Our target is a YkgJ family cysteine cluster protein from Carboxylicivirga, possibly just one domain of it.

Here is the target's sequence: MAQTNDYRTLRDEIDSSTIKLWDEHEQNMACKKGCDKCCLNFDVFPIEFDYIKEQMQAHYPLVLEQKRPEKLGEACFFLNQHQCSIYSVRPIICRTHGYPLLYMNEEGDQWELSHCELNFTKVDEEYFHEDNCYLQDTYNSRLFMMNKEYIKTAHPDKGEFDLIPLTELLK

And here is the minibinder we start from: NDDDEDEDDLEFKEWIIRFVEEILRENGIDLDEDLDEEGEEEELRRLRRIFREVLEKMQLPEGFIAQAMSIVTRYLRRRLRRRQ

A model of the two together, with the target as the first chain:
């Protein structure tokens, strides 16, 4: 089955968007390779989990041979000496962290903006507009709907809101 | 067209709305009750609190709870206003 190909397309679109955002915002972003302040142990939808497992088998087979930890700390298990040991195959949440995220508030009546507190410390709110922010709601909707269809065949025992810890990649 | 993004948003919204309708039915909540304008605002606040609590018990990815709540709030507001 090629149902994870739709997820790969979404992933590629997000990467293209974040490259554009980086080019525009680089001077206002403190994020660099080696910054690990936001590396937490995230759970992911099954479609994303299965894609990452496949990519890890191809690109990081030795990481897959590690034993699953008996006890999980707050910091991401894949963080090694301030660097992500699976950097190229990180889940979407890790690929978009630090960028200005634009989303609708819970009341449904105003757009809100969120970014890492270390970033954008020298600009005001007028700096941000729709064309220079990451449109979180749209990508979230696509990811959810892809996963909902994906699990009907790939994980028929899971519900639409079920997530998988990334440490389950390990033995 | 830019409609491709709107289609995915519409499908997600419809899925959330069906989820909302199921929760309302399971809890015996009737949105068709006659309320005045003040009662409508009070009921909206009560229902939003209920749905927030339901969604917070789920372990959703970052941002999904807020996105779902925006859909819930707009749906409830539309349903309650229709009776006026």
């Amino acid at each position: 089955m090629a149902q994870t190909n739709d997820y790969r397309t979404l992933r590629d679109e997000i990467d293209s968007s974040t490259i554009k955002l980086w080019d525009e915002h680089e001077q206002n972003m403190a994020c660099k390779k080696g910054c690990d302040k936001c590396c937490l142990n995230f759970d992911v939808f099954p479609i994303e989990f299965d894609y990452i497992k496949e990519q890890m088998q191809a690109h990081y087979p030795l990481v897959l041979e590690q034993k699953r930890p008996e006890k999980l700390g707050e910091a991401c298990f894949f963080l090694n000496q301030h660097q992500c040991s699976i950097y190229s195959v990180r889940p979407i949440i890790c690929r978009t962290h630090g960028y200005p995220l634009l989303y609708m508030n819970e009341e449904g009546d105003q757009w809100e903006l969120s970014h890492c507190e270390l970033n954008f410390t020298k600009v005001d709110e007028e700096y941000f507009h729709e064309d220079n922010c990451y449109l979180q709601d749209t990508y979230n909707s696509r990811l959810f709907m892809m996963n909902k269809e994906y699990i009907k065949t790939a994980h028929p025992d899971k519900g639409e809101f079920d997530l998988i810890p990334l440490t389950e990649l390990l033995k | 067209n830019d409609d491709d993004e709107d289609e995915d948003d519409l499908e997600f919204k419809e899925w959330i709305i069906r989820f909302v309708e199921e929760i309302l039915r399971e809890n015996g909540i009737d949105l068709d009750e006659d309320l005045d304008e003040e009662g409508e605002e009070e009921e909206l606040r009560r229902l939003r609190r209920i749905f927030r609590e339901v969604l917070e018990k789920m372990q959703l990815p970052e941002g999904f709870i807020a996105q779902a709540m925006s859909i819930v709030t707009r749906y409830l507001r539309r349903r309650l206003r229709r009776r006026q």

Every structure and every change in binding you will see is a computed prediction, and none has been checked by measurement.

Let's begin with L to V at position 60 and F to I at position 64. The binder's L60, in a loop, rests on the target's F161, while F64, in the third helix, lies against the target's F45, N140 and F144. Predicted affinity after these edits stands far below that of the parent, our starting design. The model cannot place this binder reliably, so we have no new contacts to read. Both side chains shrink and branch closer to the backbone, and either might spoil the fit.

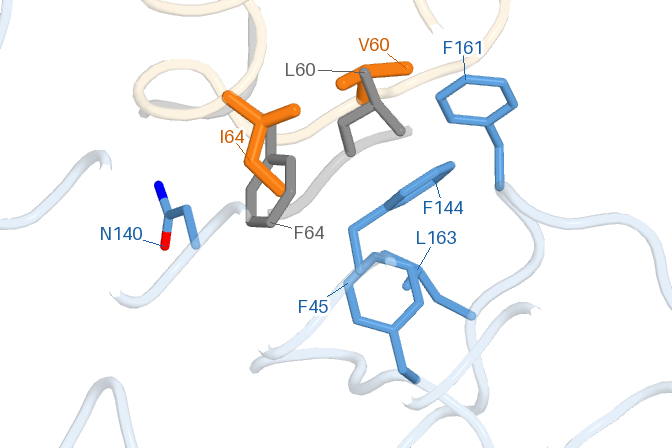
L to V at position 60 and F to I at position 64, overlaid on the parent's pose near the target's F45, F144 and F161, with old side chains gray, new ones orange and target residues blue. These views use one predicted model apiece and draw its polar contacts as dashes; the text follows the consensus of the predictions, so the two can differ.

Next, take A to Q at position 66 and S to A at position 70, both in the third helix. A66 only grazes the target's M104, N105 and E106, and S70 sits on its M104. The prediction for this pair: a better binder. Q66 now reaches the target's E106, and A70 meets both M104 and E106 there. Longer reach and a small nonpolar neighbor for methionine could each help, even though the binder's P61 leaves the target's F45 and its E62 approaches the like-charged E106. This design becomes the parent.

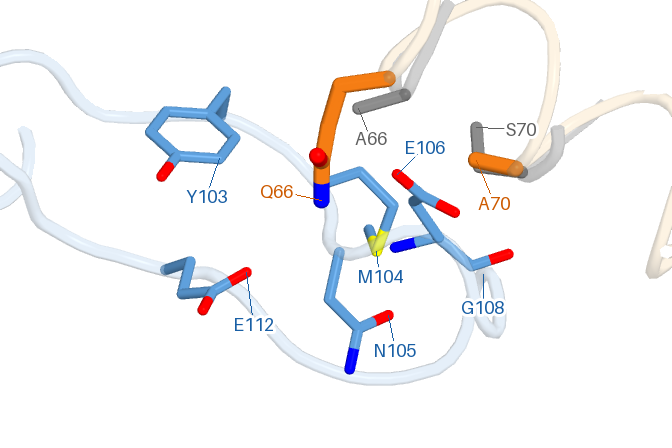
A to Q at position 66 and S to A at position 70, beside the target's M104, N105 and E106.

Now we have R to K at position 48, M to I at position 58 and L to I at position 60. R48, in the second helix, forms a salt bridge with the target's E107, and the other two lean on its F161. Introduce these edits and what you get is a predicted decline in binding. The salt bridge survives and both isoleucines still touch F161, so the contacts don't explain the loss. We keep the parent.

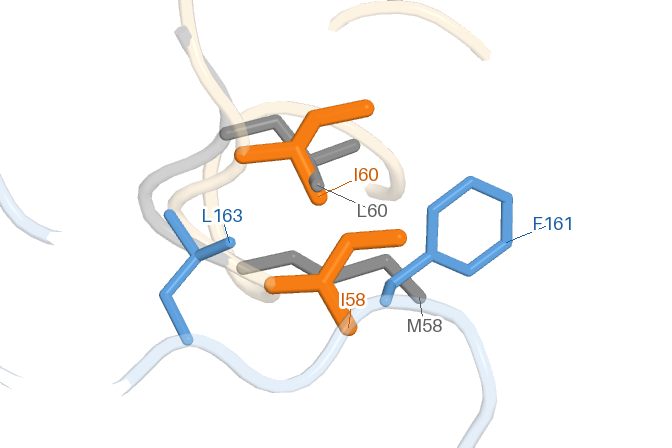
M to I at position 58 and L to I at position 60, with the target's F161 and L163.

Consider D to N at position 8, E to M at position 11 and Q to I at position 67. In the first helix, D8 touches the target's R142 and E11 its M145. Q67 hydrogen-bonds to the target's N140, S141 and D137 backbone. In this mutant, predicted target binding is sharply diminished. No dependable complex emerges. Isoleucine's side chain cannot make glutamine's hydrogen bonds, which makes position 67 a suspect, but two negative charges disappear as well.

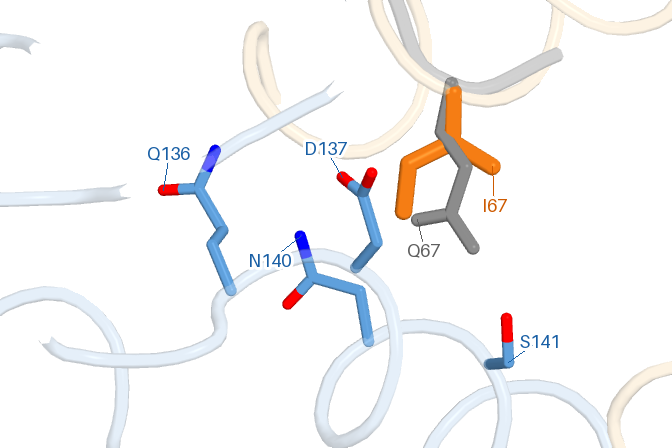
Q to I at position 67, among the target's Q136, D137, N140 and S141.

The next design has E to D at position 62 and F to L at position 64. E62 sits near the target's E106, and in this parent F64 only brushes the target's N140 and F144. It seems from the prediction that this pair is unfavorable to binding. D62 has no lasting partner, while L64 nestles against the target's F45, N140 and F144. Elsewhere, the binder's A70 gains a backbone hydrogen bond to E106, but its F19 loses the target's F161 and its Q67 loses the bond to S141. Those losses may outweigh the gains.

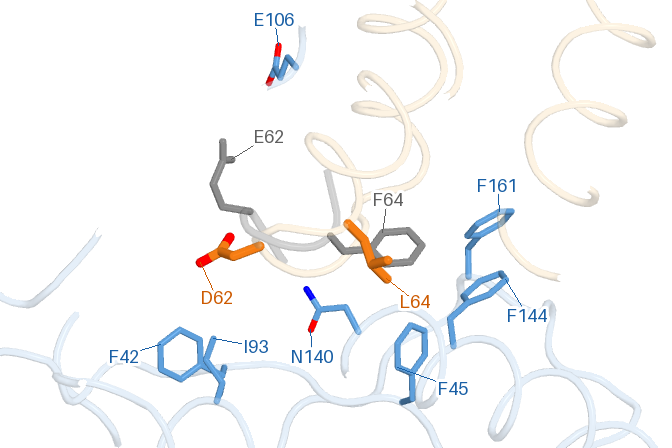
E to D at position 62 and F to L at position 64, with the target's F45, E106, N140 and F144.

Back in the first helix, we try E to D at position 11 and F to A at position 19. E11 lies on the target's M145, and F19 on its F161. When you put these edits into the binder, predicted affinity falls. D11 still reaches M145, but A19 touches nothing consistently. The binder's I16 takes up contact with F161, and its R48 gains a salt bridge to the target's E106, yet these perhaps cannot make up for the missing ring.

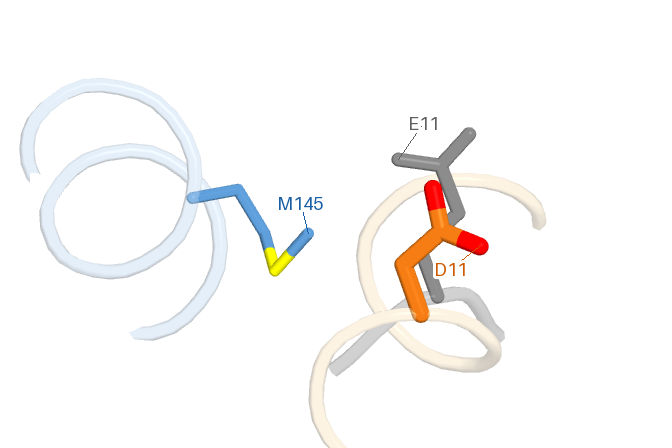
E to D at position 11, next to the target's M145.

What about E to A at position 5 and Q to L at position 59? Both are in loops, with E5 resting on the target's T138 and Q59 skimming its L163. Predicted affinity stands about level with that of the parent. Each new side chain makes only glancing contact with the same partner, suggesting that these positions contribute little. Neither edit is kept.

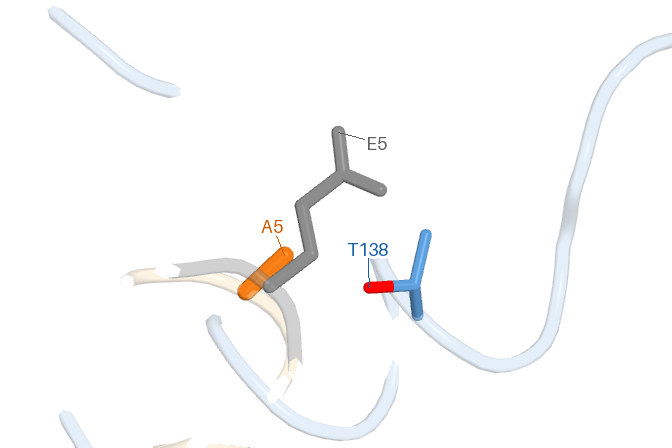
E to A at position 5, near the target's T138.

Now take D to N at position 9, L to N at position 60 and F to I at position 64. D9 hydrogen-bonds to the target's S141, L60 covers its F161, and F64 lightly touches its N140 and F144. The computed verdict: a much worse binder. How it would sit on the target is uncertain. A polar amide is probably a poor partner for F161, though isoleucine at 64 also appeared in our opening design and may contribute.

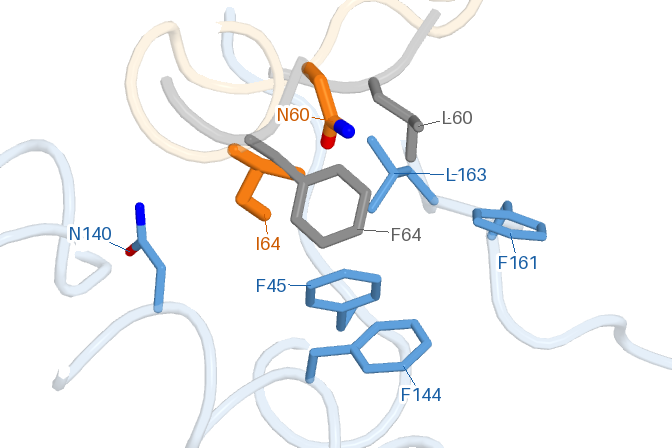
L to N at position 60 and F to I at position 64, facing the target's F45, F144 and F161.

Here are R to I at position 52 and F to M at position 64. R52 makes a salt bridge with the target's E106, and F64 again grazes its N140 and F144. Introduce the pair and you get a steep decline in predicted binding. The model settles on no trustworthy arrangement. Isoleucine cannot pair with an acid, and methionine lacks a rigid, flat ring, so either edit could be responsible.

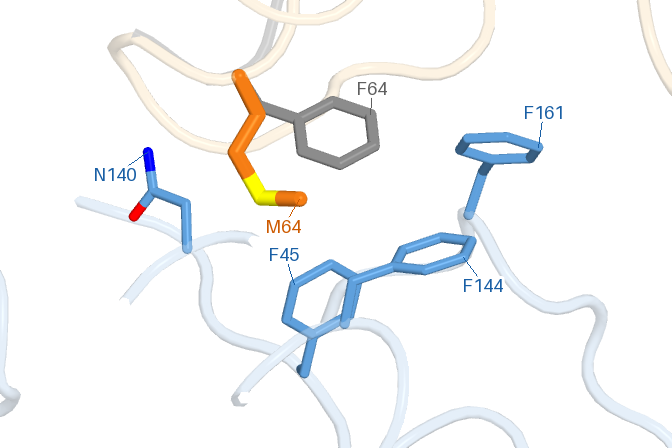
F to M at position 64, with the target's F45, N140, F144 and F161.

Next comes a single edit, D to T at position 6, a loop residue with no regular target contact. In this mutant, modelled target binding is enhanced. T6 just brushes the target's T138; the binder's D8 gains contact with the target's S141, while its E5 leaves T138. The edit itself earns the credit, though these small shifts hardly explain why. Perhaps removing a charge from a very acidic stretch lets the first helix settle differently. This is our new parent.

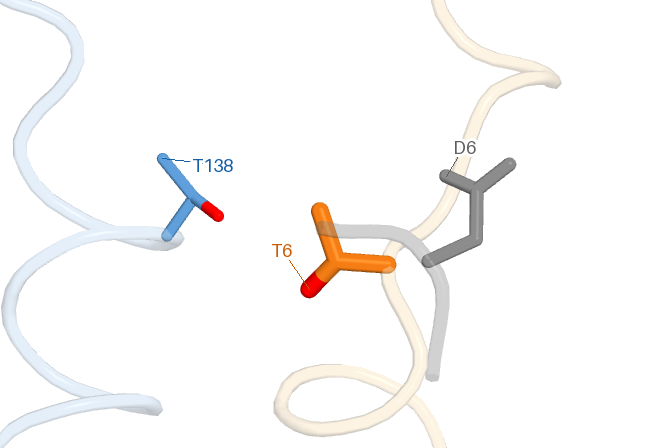
D to T at position 6, beside the target's T138.

Now we try L to V at position 60 alone, where leucine still rests on the target's F161. It seems that this edit, placed in the parent, is inconsequential for predicted binding. V60 keeps that contact. The binder's F64 gains the target's F161 and leaves its L143, while the binder's F19 loses F161. Valine's being tolerated points to position 64 as the trouble in our opening design, although the parent has changed since. We stay with leucine.

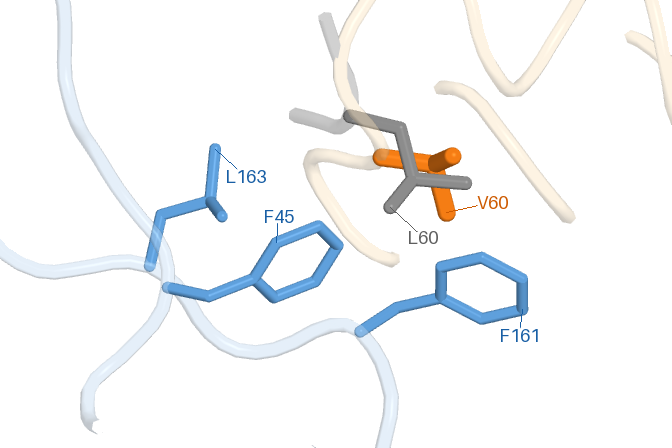
L to V at position 60, with the target's F45, F161 and L163.

Take F to D at position 64 and M to E at position 69. F64 now sits snugly among the target's F45, N140, L143 and F144, and M69 lies along its E106. When you put these into the binder, computed affinity falls a long way. There is no credible bound structure to inspect. Plausibly, one new acid dislikes the largely hydrophobic patch and the other repels E106, but we cannot separate the effects.

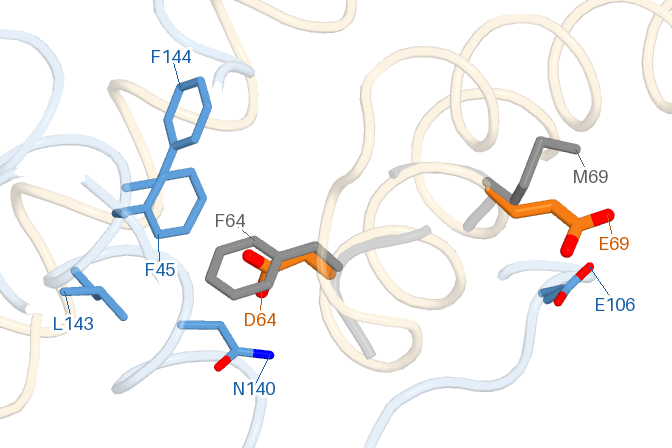
F to D at position 64 and M to E at position 69, overlaid on the parent's pose by the target's F45, E106, L143 and F144.

Then there are D to E at position 9, W to V at position 15 and T to S at position 73. D9 hydrogen-bonds to the target's T138 and S141, and W15 spans its F144, K148 and E160. T73 bonds to the target's E106 backbone and touches E107. Predicted affinity after these edits stands above that of the parent. E9 bonds to both the side chain and backbone of T138 and lies against S141. V15 trades E160 for M145, and S73 keeps threonine's contacts. Meanwhile the binder's F12 loses the target's S141 and M145, and its F19 loses F161. A longer acid and a smaller hydrophobe may seat the first helix better, though no edit is isolated. All three carry forward.

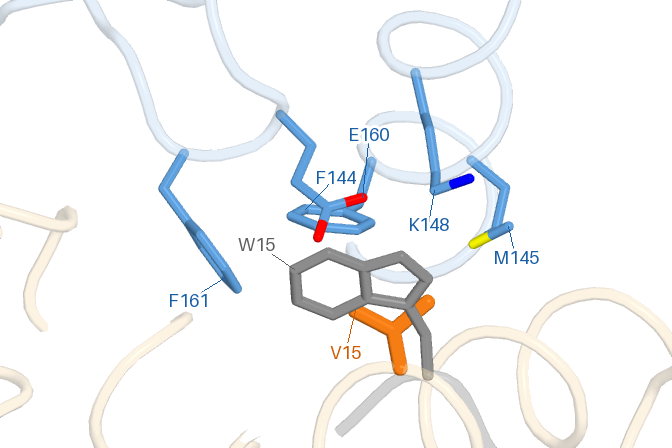
W to V at position 15, with the target's F144, M145, K148 and E160.

We move to R to E at position 48 and G to A at position 63. R48 touches the target's E107, while G63 only skims its Q136 and N140. The predicted result: a worse binder. E48 loses steady contact, whereas A63 meets the target's Q136 and the binder's A70 picks up the target's E106. Reversing a charge near that acidic loop is the likelier cost.

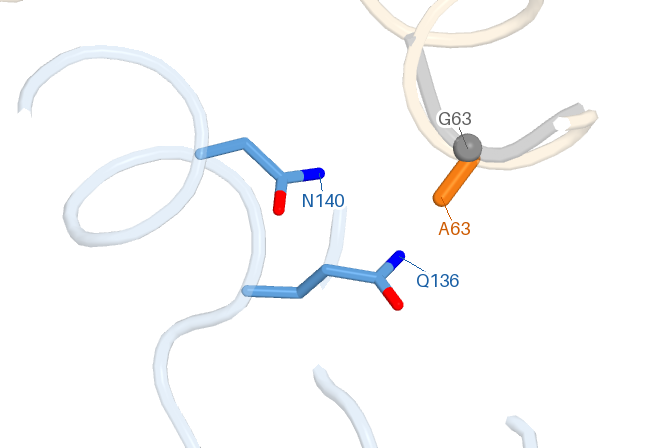
G to A at position 63, near the target's Q136 and N140.

Consider F to R at position 19 and G to I at position 63. F19 by now has no stable target partner, and G63 still skims the target's Q136 and N140. Introduce these and what you get is essentially no shift in predicted binding. R19 grazes the target's F161, I63 fits against its I93, Q136 and N140, and the binder's Q67 gains a hydrogen bond to N140. There appears to be room at 63, but the added contacts bring no net gain, and the parent stays.

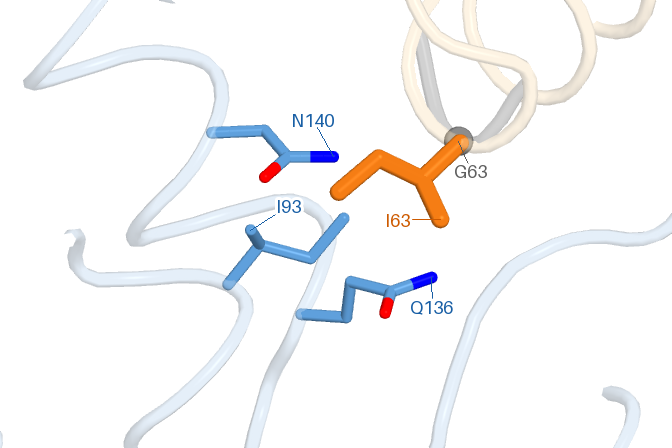
G to I at position 63, with the target's I93, Q136 and N140.

That parent is the best design overall, predicted to bind far better than the start, with a confidently modelled interface. It carries T6, E9, V15, Q66, A70 and S73.

Its sequence is: NDDDETEDELEFKEVIIRFVEEILRENGIDLDEDLDEEGEEEELRRLRRIFREVLEKMQLPEGFIQQAMAIVSRYLRRRLRRRQ

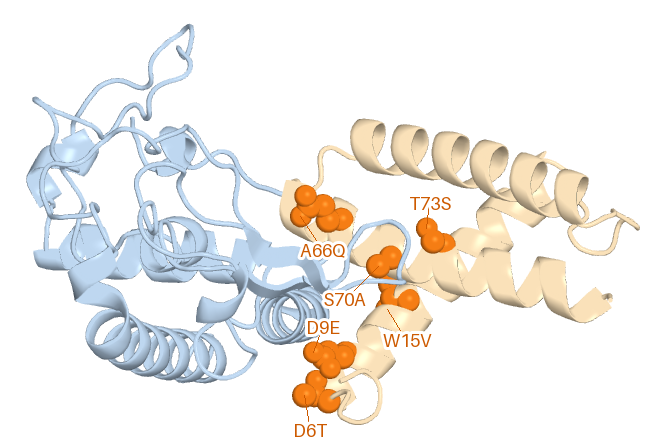
The final complex, with the target pale blue, the binder pale orange and side chains that differ from the start as orange spheres.

So what do the predictions favor against this target? First, they favor hydrophobic cover for its F45, F144 and F161, supplied by the binder's F12, V15, I16, M58, L60 and F64. Valine suffices at 15 and is tolerated at 60. Phenylalanine is the safest choice at 64: every design replacing it loses predicted affinity, though always alongside other edits.

Second, they favor hydrogen-bonding side chains along the target's D137 to S141, with glutamate at binder position 9 and glutamine at 67, and uncharged threonine nearby at 6.

Third, they favor a match for the target's stretch from M104 to G108. That means arginines at binder positions 48 and 52 facing its acids, Q66, M69 and a small A70 lying against it, and S73, R74 and R77 bonding to its backbone. The predictions argue against new acids facing E106 and E107, against polar residues at 60 or 64, and against assuming that extra contacts alone will make a better binder.